Substitutions in a minibinder against an HTH deoR-type domain-containing protein

The target is a bacterial HTH deoR-type domain-containing protein, possibly just one domain of it, and the starting design is a minibinder of 63 residues. Every structure and binding outcome here is a computational prediction, and none comes from an assay.

Target sequence: MFAAERIRIIKNYLLKEHKVSVAKLSELLNVTEVTIRRDLEKLEKEGFLERTHGGAILKEYTEEEHAEEFVDIYKTQRQEIAETVFHLVSDNDMIMITEGLTNVYIARKLTQKSNLTVLTNDMRVAMEFANSPVNNVILLGGDVKEYAVYGQLAENNMQYFSVKHLFVEVDAINKQAGIMVSSISKASFIQKAIRSAEIVSVVCLANCFGEKSLYRVGSVDLADKIITNSALDDSYKDYLFGLNIQVYTSVDIYEE

Starting design: MRRYRAIADGREVRILVTPVDPERGLVRARLTDEDGRVLSETINPDGDIDALFAFVAEVMAQR

Co-folded model of the target and the binder:
Amino acid sequence: MFAAERIRIIKNYLLKEHKVSVAKLSELLNVTEVTIRRDLEKLEKEGFLERTHGGAILKEYTEEEHAEEFVDIYKTQRQEIAETVFHLVSDNDMIMITEGLTNVYIARKLTQKSNLTVLTNDMRVAMEFANSPVNNVILLGGDVKEYAVYGQLAENNMQYFSVKHLFVEVDAINKQAGIMVSSISKASFIQKAIRSAEIVSVVCLANCFGEKSLYRVGSVDLADKIITNSALDDSYKDYLFGLNIQVYTSVDIYEE
Amino acid sequence: MRRYRAIADGREVRILVTPVDPERGLVRARLTDEDGRVLSETINPDGDIDALFAFVAEVMAQR
Repeated sequence: MFAAERIRIIKNYLLKEHKVSVAKLSELLNVTEVTIRRDLEKLEKEGFLERTHGGAILKEYTEEEHAEEFVDIYKTQRQEIAETVFHLVSDNDMIMITEGLTNVYIARKLTQKSNLTVLTNDMRVAMEFANSPVNNVILLGGDVKEYAVYGQLAENNMQYFSVKHLFVEVDAINKQAGIMVSSISKASFIQKAIRSAEIVSVVCLANCFGEKSLYRVGSVDLADKIITNSALDDSYKDYLFGLNIQVYTSVDIYEE
Repeated sequence: MRRYRAIADGREVRILVTPVDPERGLVRARLTDEDGRVLSETINPDGDIDALFAFVAEVMAQR
């Protein structure tokens, strides 16, 4: 194999994989590791990659850009909830999606709908729709904390909107304490958001049930629907049904 | 006539979809449990899988 062909193969691999080890390239190309190190040194001098102790990474690629996927141990459960919400939202709907990581997964899935109008206080939710040619997004303005907008300005601006369906992500649901969140700003915002919607859907992971948080939003019966992943305990289902609350878990449909 | 199987909250149900109004593109969706009991039925747009999913999810959300 000519050196020029070998260099081209290494470049193509890095463009796809973003990083590589010397050992992997030596095996793939059936050449010595010394030869691979020389090739990588040449490519580093050309500015194509950066050397590491045992390999190389594509220039301008960083591990930090991908670290967030690495730490989301509930990714699958959030995706289950997003799939459920996808089937509950119709094209042309006017919806509100509040701050929350599960609501970001919901927003990402909902970009597949058409002619939605999405009101949000989460900058990540707004970013999912920012380049959509077929959906509209409205980001509330106000005080920024991390990824979300809160405060009196955001709460006052909600009165200009009437939405069909609110998807509000909460931190805990407790039979005695009600719907709860971890910040007073979030509690205040959610209390106002509930007033602007025809249908209130509370979004949370199944592991939020029976837990407590610092601030009460209100009683559980503020929710028309609860959307969660599988594994909700039967005693909680009976409790929620007694409040006339619809409980949505995953649904799978197969054509026979 | 089309047949579907669904799993909702760990429970299996059957869906039978039959034509009702071909000119308007409408079908009947009938939901039965594993014992053959009719749980509910509705009129849906033909081929609308999202409407079918929503129907199943709503019926099972009350049970």

The binder lays its first strand alongside the target's C-terminal strand. Binder Arg3, Arg5 and Ile7 form backbone hydrogen bonds with target Glu256, Tyr254 and Asp252, respectively. Between them, binder Tyr4 lies across target Ile253, Tyr254 and Glu255, and binder Ala6 touches Ile253. Salt bridges join binder Asp9 to target Lys237 and binder Arg14 to target Glu256.

The binder's helix covers the neighbouring surface. Its Asp50 makes polar contacts with target His87 and Lys113, and its Phe53 sits among target Thr84, His87, Val251 and Ile253. Further along, Val56 meets target Val251, Ala57 meets target Tyr248, and Ala61 rests on the target strand from Gln246 to Tyr248. Each mutant is made from and compared with the reference, meaning the best design so far, which is initially the starting design.

Ala61Leu and Arg63Leu, made together at the binder's C-terminal end, are predicted to be strongly deleterious. In the reference, Ala61 lies against target Gln246, Val247 and Tyr248, close enough for a backbone hydrogen bond with Val247, while Arg63 only grazes target Phe241. The mutant cannot be placed reliably on the target. Leucine may be too bulky for the close approach at position 61, but the effects of the two substitutions cannot be separated.

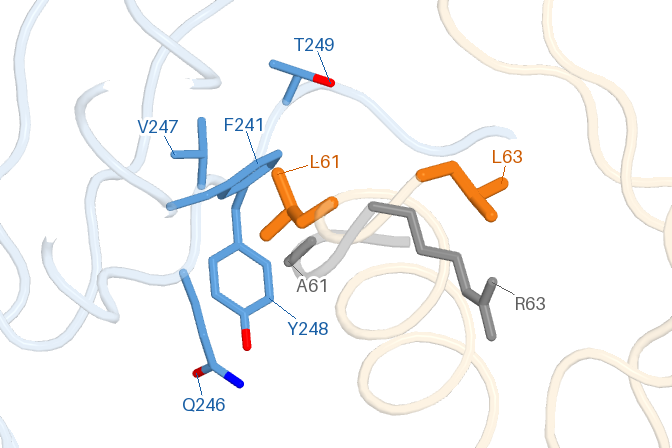
Ala61Leu and Arg63Leu overlaid on the reference pose, with old side chains in gray, new ones in orange, and target residues including Phe241, Gln246, Val247 and Tyr248 in blue. Only one of the repeated predictions is pictured each time, with dashes for its possible hydrogen bonds; the text goes by what most predictions agree on, which may be fewer bonds.

Phe53Tyr, in the helix, is predicted to be beneficial. The ring keeps its contacts with target His87, Val251 and Ile253 and gives up the one with Thr84, while binder Leu52 comes to rest on Ile253. Tyrosine's added hydroxyl may suit a site that is partly hydrophobic and partly polar, although no new hydrogen bond appears. This mutant becomes the reference.

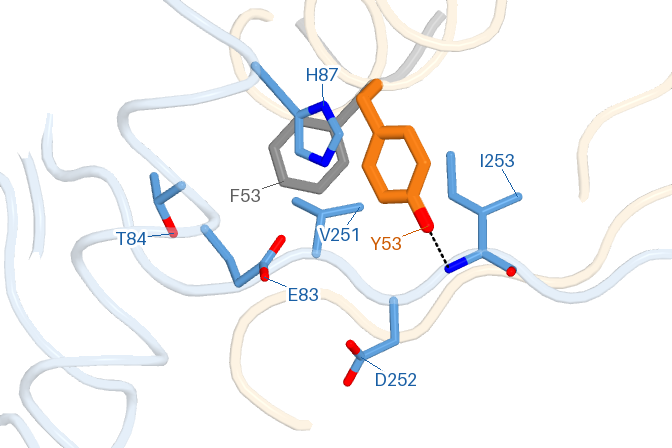
Phe53Tyr among target Glu83, Thr84, His87, Val251, Asp252 and Ile253.

For Arg3Tyr, in the first strand, the prediction is neutral. Either residue makes the same backbone hydrogen bond with target Glu256. Since the contact runs through the main chain, it can plausibly survive the exchange of a charged side chain for an aromatic one. The reference keeps Arg3.

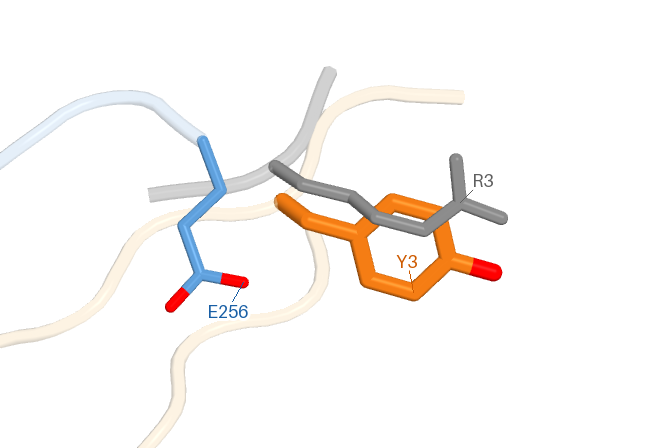
Arg3Tyr beside target Glu256.

On the second strand, Arg14Tyr is predicted to be beneficial. The starting design's salt bridge does not persist in the current reference, where Arg14 has no consistent partner on the target, and tyrosine only brushes target Glu256. So light a contact does not explain the gain. Tyrosine's preference for strands might help the binder hold its shape. The substitution is carried forward.

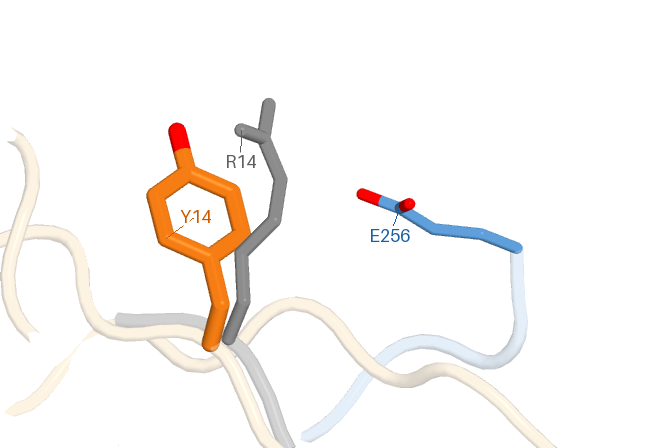
Arg14Tyr with target Glu256.

Asn44Ile, on the fourth strand, is predicted to make no appreciable difference. Neither the polar asparagine nor the hydrophobic isoleucine keeps up any contact with the target, which probably accounts for the tolerance. The reference is unchanged.

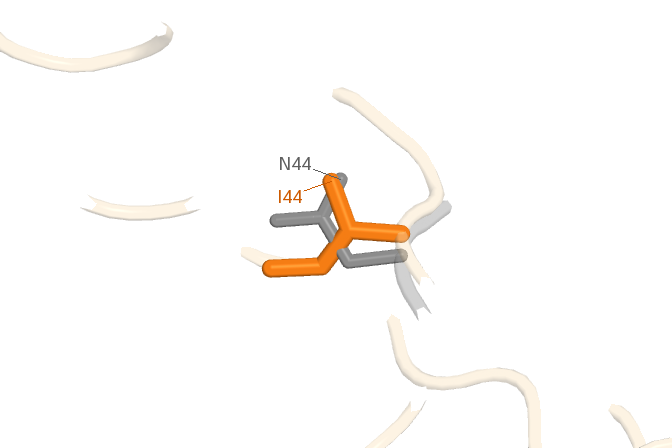
Asn44Ile on the binder, with no target residue near enough to be drawn.

Arg3Gly is predicted to be highly deleterious. The reference has a backbone hydrogen bond from this position to target Glu256, whereas the mutant has no dependable binding arrangement. Glycine has the atoms to make that bond, but it is very flexible and a poor strand former. As arginine and tyrosine both serve here, the likely need is for a side chain that keeps the backbone extended. Arg3 stays.

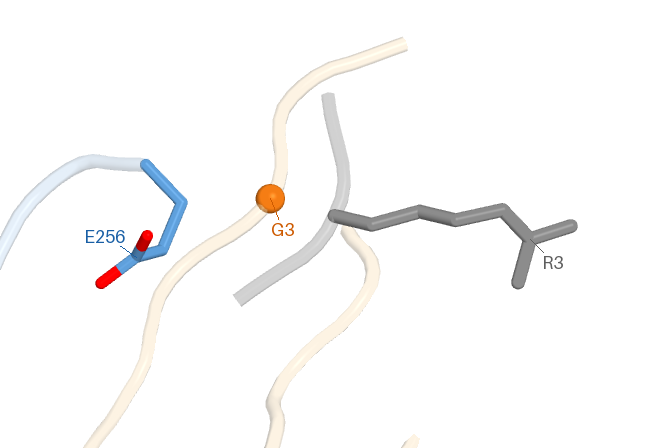
Arg3Gly shown with target Glu256.

At the end of the helix, Gln62Ser is predicted to be beneficial. Glutamine lies against target Gln246, while the shorter serine makes only glancing contact with Gln246 and Phe241. Binder Glu58 also stops packing against target Tyr248, though in the resulting design it hydrogen-bonds to both Tyr248 and Gln246. A smaller residue may let the helix end settle more comfortably, but the contacts give no clear cause. Ser62 joins Tyr14 and Tyr53 in the reference.

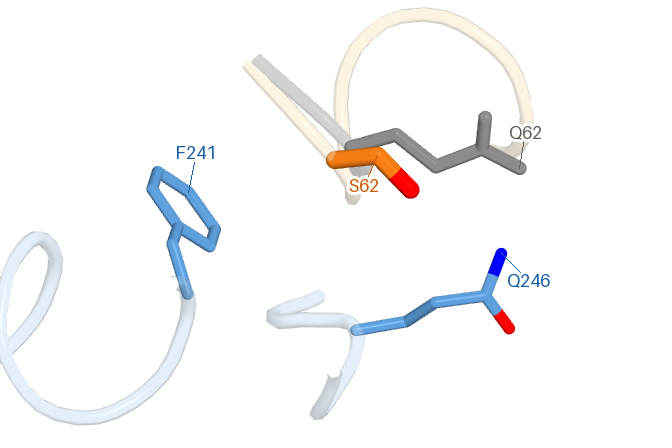
Gln62Ser near target Phe241 and Gln246.

The helix substitution Ile49Met is predicted to be neutral. Isoleucine has no lasting contact with the target, and the longer methionine just reaches target Ile253. Elsewhere, binder Glu58 loses its hydrogen bonds to target Gln246 and Tyr248. Either these changes offset each other or neither matters much. Ile49 is retained.

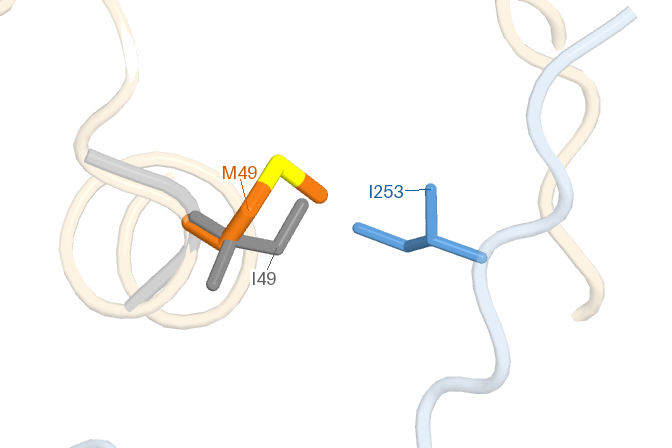
Ile49Met and target Ile253.

Combining Tyr4Phe with Glu58Ala is predicted to be strongly deleterious. Phenylalanine covers the same target residues as tyrosine: Ile253, Tyr254 and Glu255. Alanine cannot make the glutamate's hydrogen bonds to target Gln246 and Tyr248, and scarcely reaches the latter. Binder Ala61 also loses its contact with Gln246, while binder Ile7 and Val56 gain contacts with target Tyr254 and Ile253, respectively. A loosened helix end is one possible cause. However, Ile49Met loses the same hydrogen bonds at no evident cost, and the missing hydroxyl at position 4 could also matter. Neither substitution is kept.

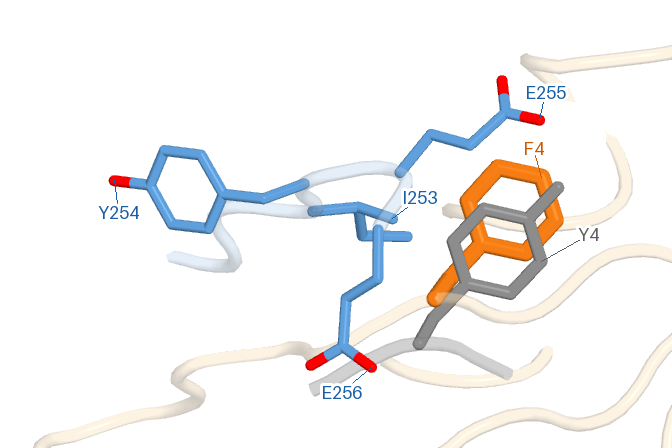
Tyr4Phe alongside target Ile253, Tyr254, Glu255 and Glu256.

In the first strand, Ala6Leu is predicted to have a large deleterious effect. Alanine's methyl group touches target Ile253, between two binder residues that pair with the target's backbone. With leucine, no convincing complex emerges. The larger side chain probably does not fit and pushes the strands apart, even though its hydrophobic character matches that of Ile253. The reference keeps Ala6.

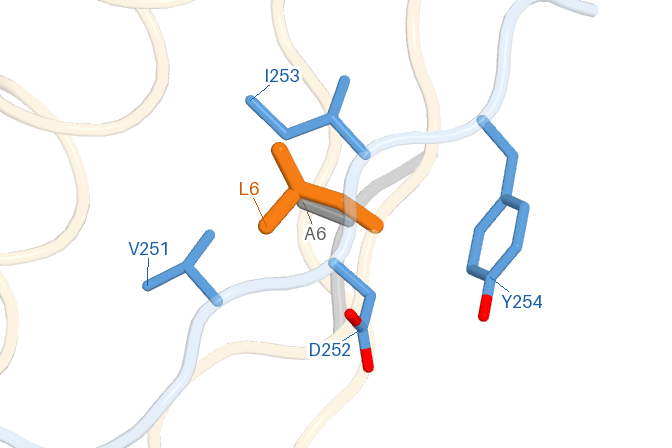
Ala6Leu overlaid on the reference pose, with target Val251, Asp252, Ile253 and Tyr254.

Tyr53Arg is predicted to be deleterious. Arginine still lies against target His87, Val251 and Ile253, and adds a hydrogen bond to the Val251 backbone. Binder Ile7 gains contact with target Tyr254, but binder Ala6 and Ile15 both leave target Ile253, and binder Asp50 loses its hydrogen bond to His87. A flexible, charged chain seems to support the surrounding packing less well than a flat ring does. Tyr53 remains.

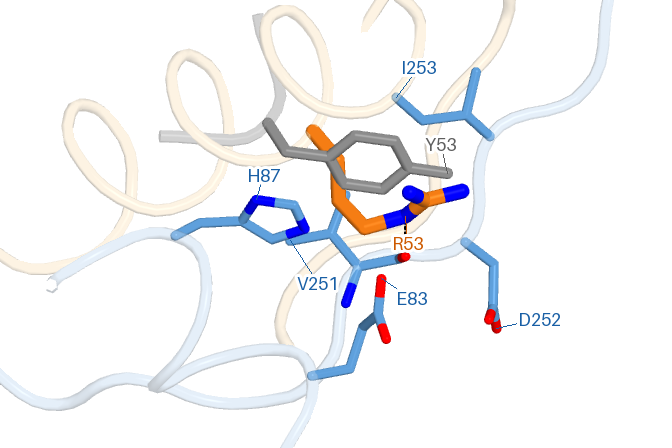
Tyr53Arg with target Glu83, His87, Val251, Asp252 and Ile253.

The mutant carrying Tyr53Val and Glu58Ile is predicted to be severely deleterious, and it is set aside. It removes both the ring that rests on target His87, Val251 and Ile253 and the carboxylate that bonds to target Gln246 and Tyr248. Its placement is too uncertain for new contacts to be read. Valine and isoleucine both branch next to the backbone, which tends to destabilize a helix, so the loss could come from either position, through the fold or the interface.

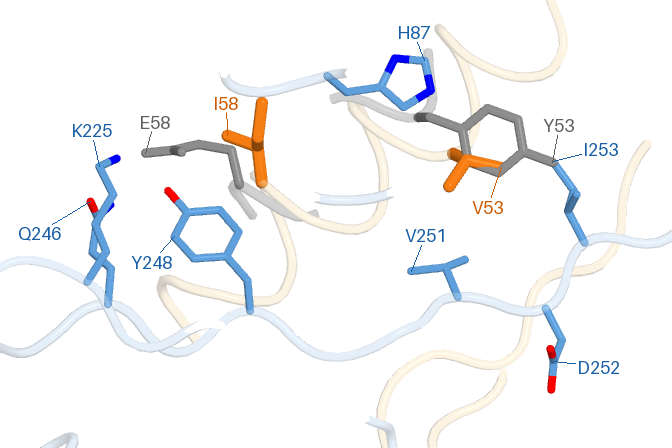
Tyr53Val and Glu58Ile with target residues including His87, Gln246, Tyr248, Val251 and Ile253.

For Tyr53Gln paired with Arg63Met, the predicted effect is strongly deleterious. Glutamine hydrogen-bonds to the backbone of target Val251 and still touches Ile253, but lacks the ring's packing against His87 and Val251. Methionine, like arginine, only skims target Phe241. Binder Ile15 and Leu52 lose contact with Ile253, and binder Asp50 loses its bond to His87. New contacts from binder Ile7, Glu58 and Ser62 to target Tyr254, Tyr248 and Gln246, respectively, do not compensate. Thinner packing around position 53 is a plausible cause, although a contribution from Met63 cannot be excluded. The reference stands.

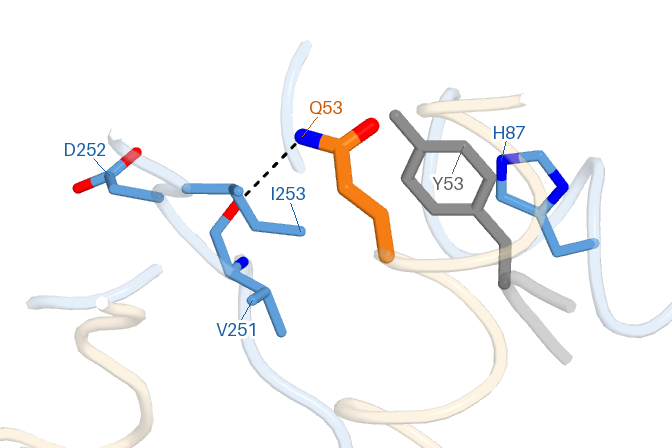
Tyr53Gln beside target His87, Val251, Asp252 and Ile253.

Together, Ile7Thr and Tyr53Phe are predicted to be deleterious. Threonine preserves the backbone hydrogen bond with target Asp252, and phenylalanine preserves the contacts with target His87, Val251 and Ile253, so the contacts leave the decline unexplained. It agrees with the earlier preference for tyrosine at position 53, but the more polar residue at position 7 may share the responsibility. Neither is adopted.

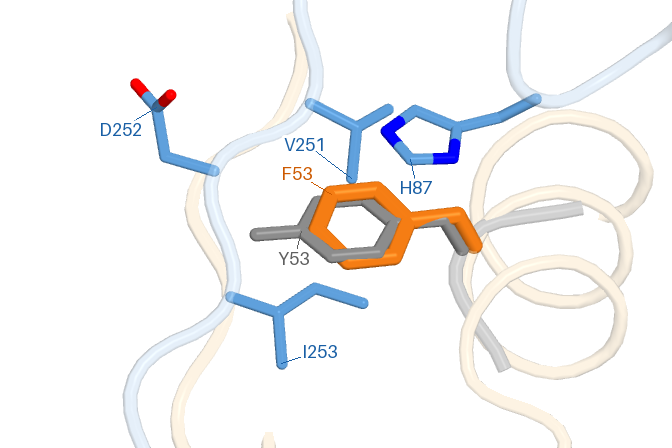
Tyr53Phe among target His87, Val251, Asp252 and Ile253.

Asp9Asn together with Asn44Ile is predicted to be beneficial. In the loop after the first strand, Asp9 lies against target Lys237 and forms a salt bridge with it. Asn9 instead uses its backbone to hydrogen-bond to target Lys237 and Thr249, and its side chain to bond to Thr249 and the backbone of target Val247. Binder Asp50 loses its bond to target His87. Ile44 again makes no regular contact with the target and is neutral on its own in an earlier reference, so Asp9Asn is the likelier source of the gain. An amide can donate hydrogen bonds as well as accept them, which may suit this site better than a carboxylate. Both substitutions enter the reference.

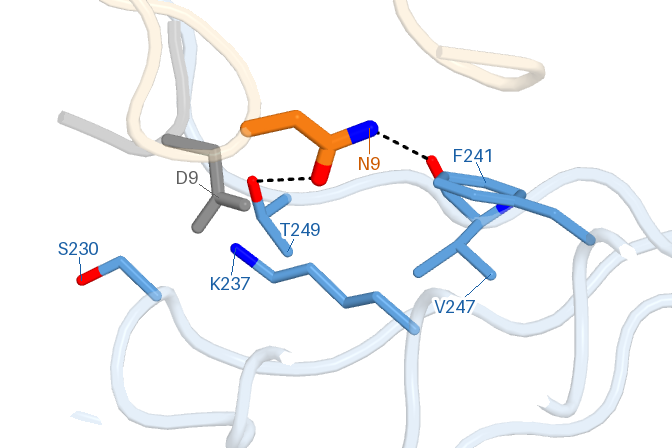
Asp9Asn with target Ser230, Lys237, Phe241, Val247 and Thr249.

Tyr53Asp is predicted to be deleterious by a wide margin. Where the reference holds a ring against target His87, Val251 and Ile253, the mutant has no well-defined position on the target at all. Aspartate is probably too short to fill the site, and it would bring a negative charge next to two hydrophobic side chains. The reference keeps Tyr53.

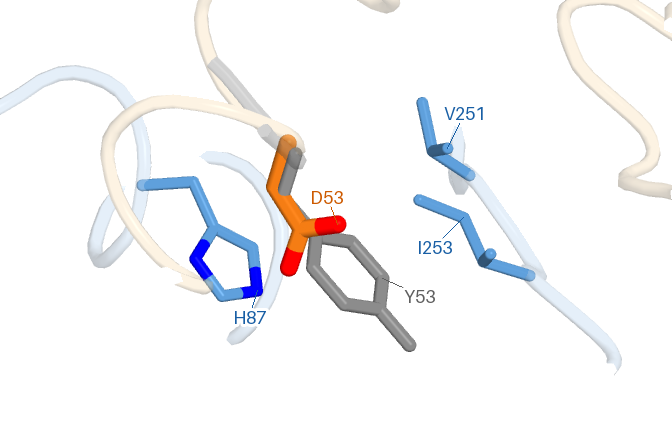
Tyr53Asp overlaid on the reference pose, with target His87, Val251 and Ile253.

The best design overall carries Asp9Asn, Arg14Tyr, Asn44Ile, Phe53Tyr and Gln62Ser. It is predicted to be far better than the starting design, and its interface is modelled with confidence.

Final design: MRRYRAIANGREVYILVTPVDPERGLVRARLTDEDGRVLSETIIPDGDIDALYAFVAEVMASR

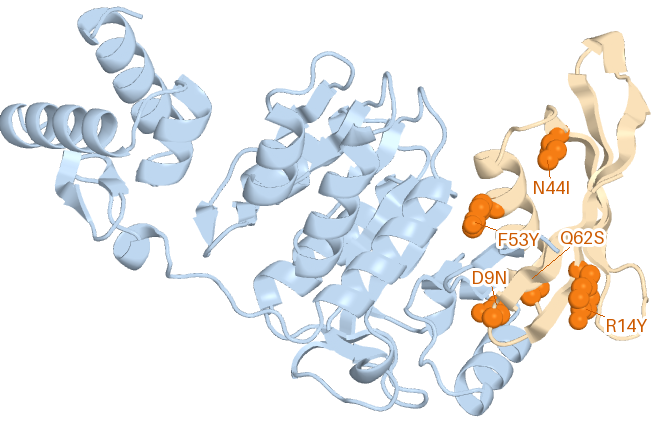
The whole final complex, with the target in pale blue, the binder in pale orange and the side chains that differ from the start as orange spheres.

Against this target, the predictions favor a binder that pairs a strand with target residues Asp252 to Glu256 through the backbone of positions 3, 5 and 7. Position 3 accepts arginine or tyrosine but fares badly with glycine. Target Ile253 is the centre of the hydrophobic contact, surrounded by binder Tyr4, Ala6, Ile15, Leu52 and Tyr53. Position 6 appears to need a small side chain. Position 53 does best with tyrosine, whose ring spans target His87, Val251 and Ile253; phenylalanine is less favored, and every mutant with a non-aromatic residue there falls behind its reference.

Around that core, the predictions favor asparagine at binder position 9, bonding to target Lys237, Val247 and Thr249, along with tyrosine at 14 and a small serine at 62. Binder Ala57, Glu58 and Ala61 hold the helix against the target stretch from Gln246 to Tyr248, although the case for keeping Glu58 and Ala61 rests on paired substitutions. Positions 44 and 49 tolerate the changes tried. The things to avoid are glycine in the pairing strand, added bulk where an alanine sits close against the target, and giving up the ring at position 53, even in exchange for a new hydrogen bond.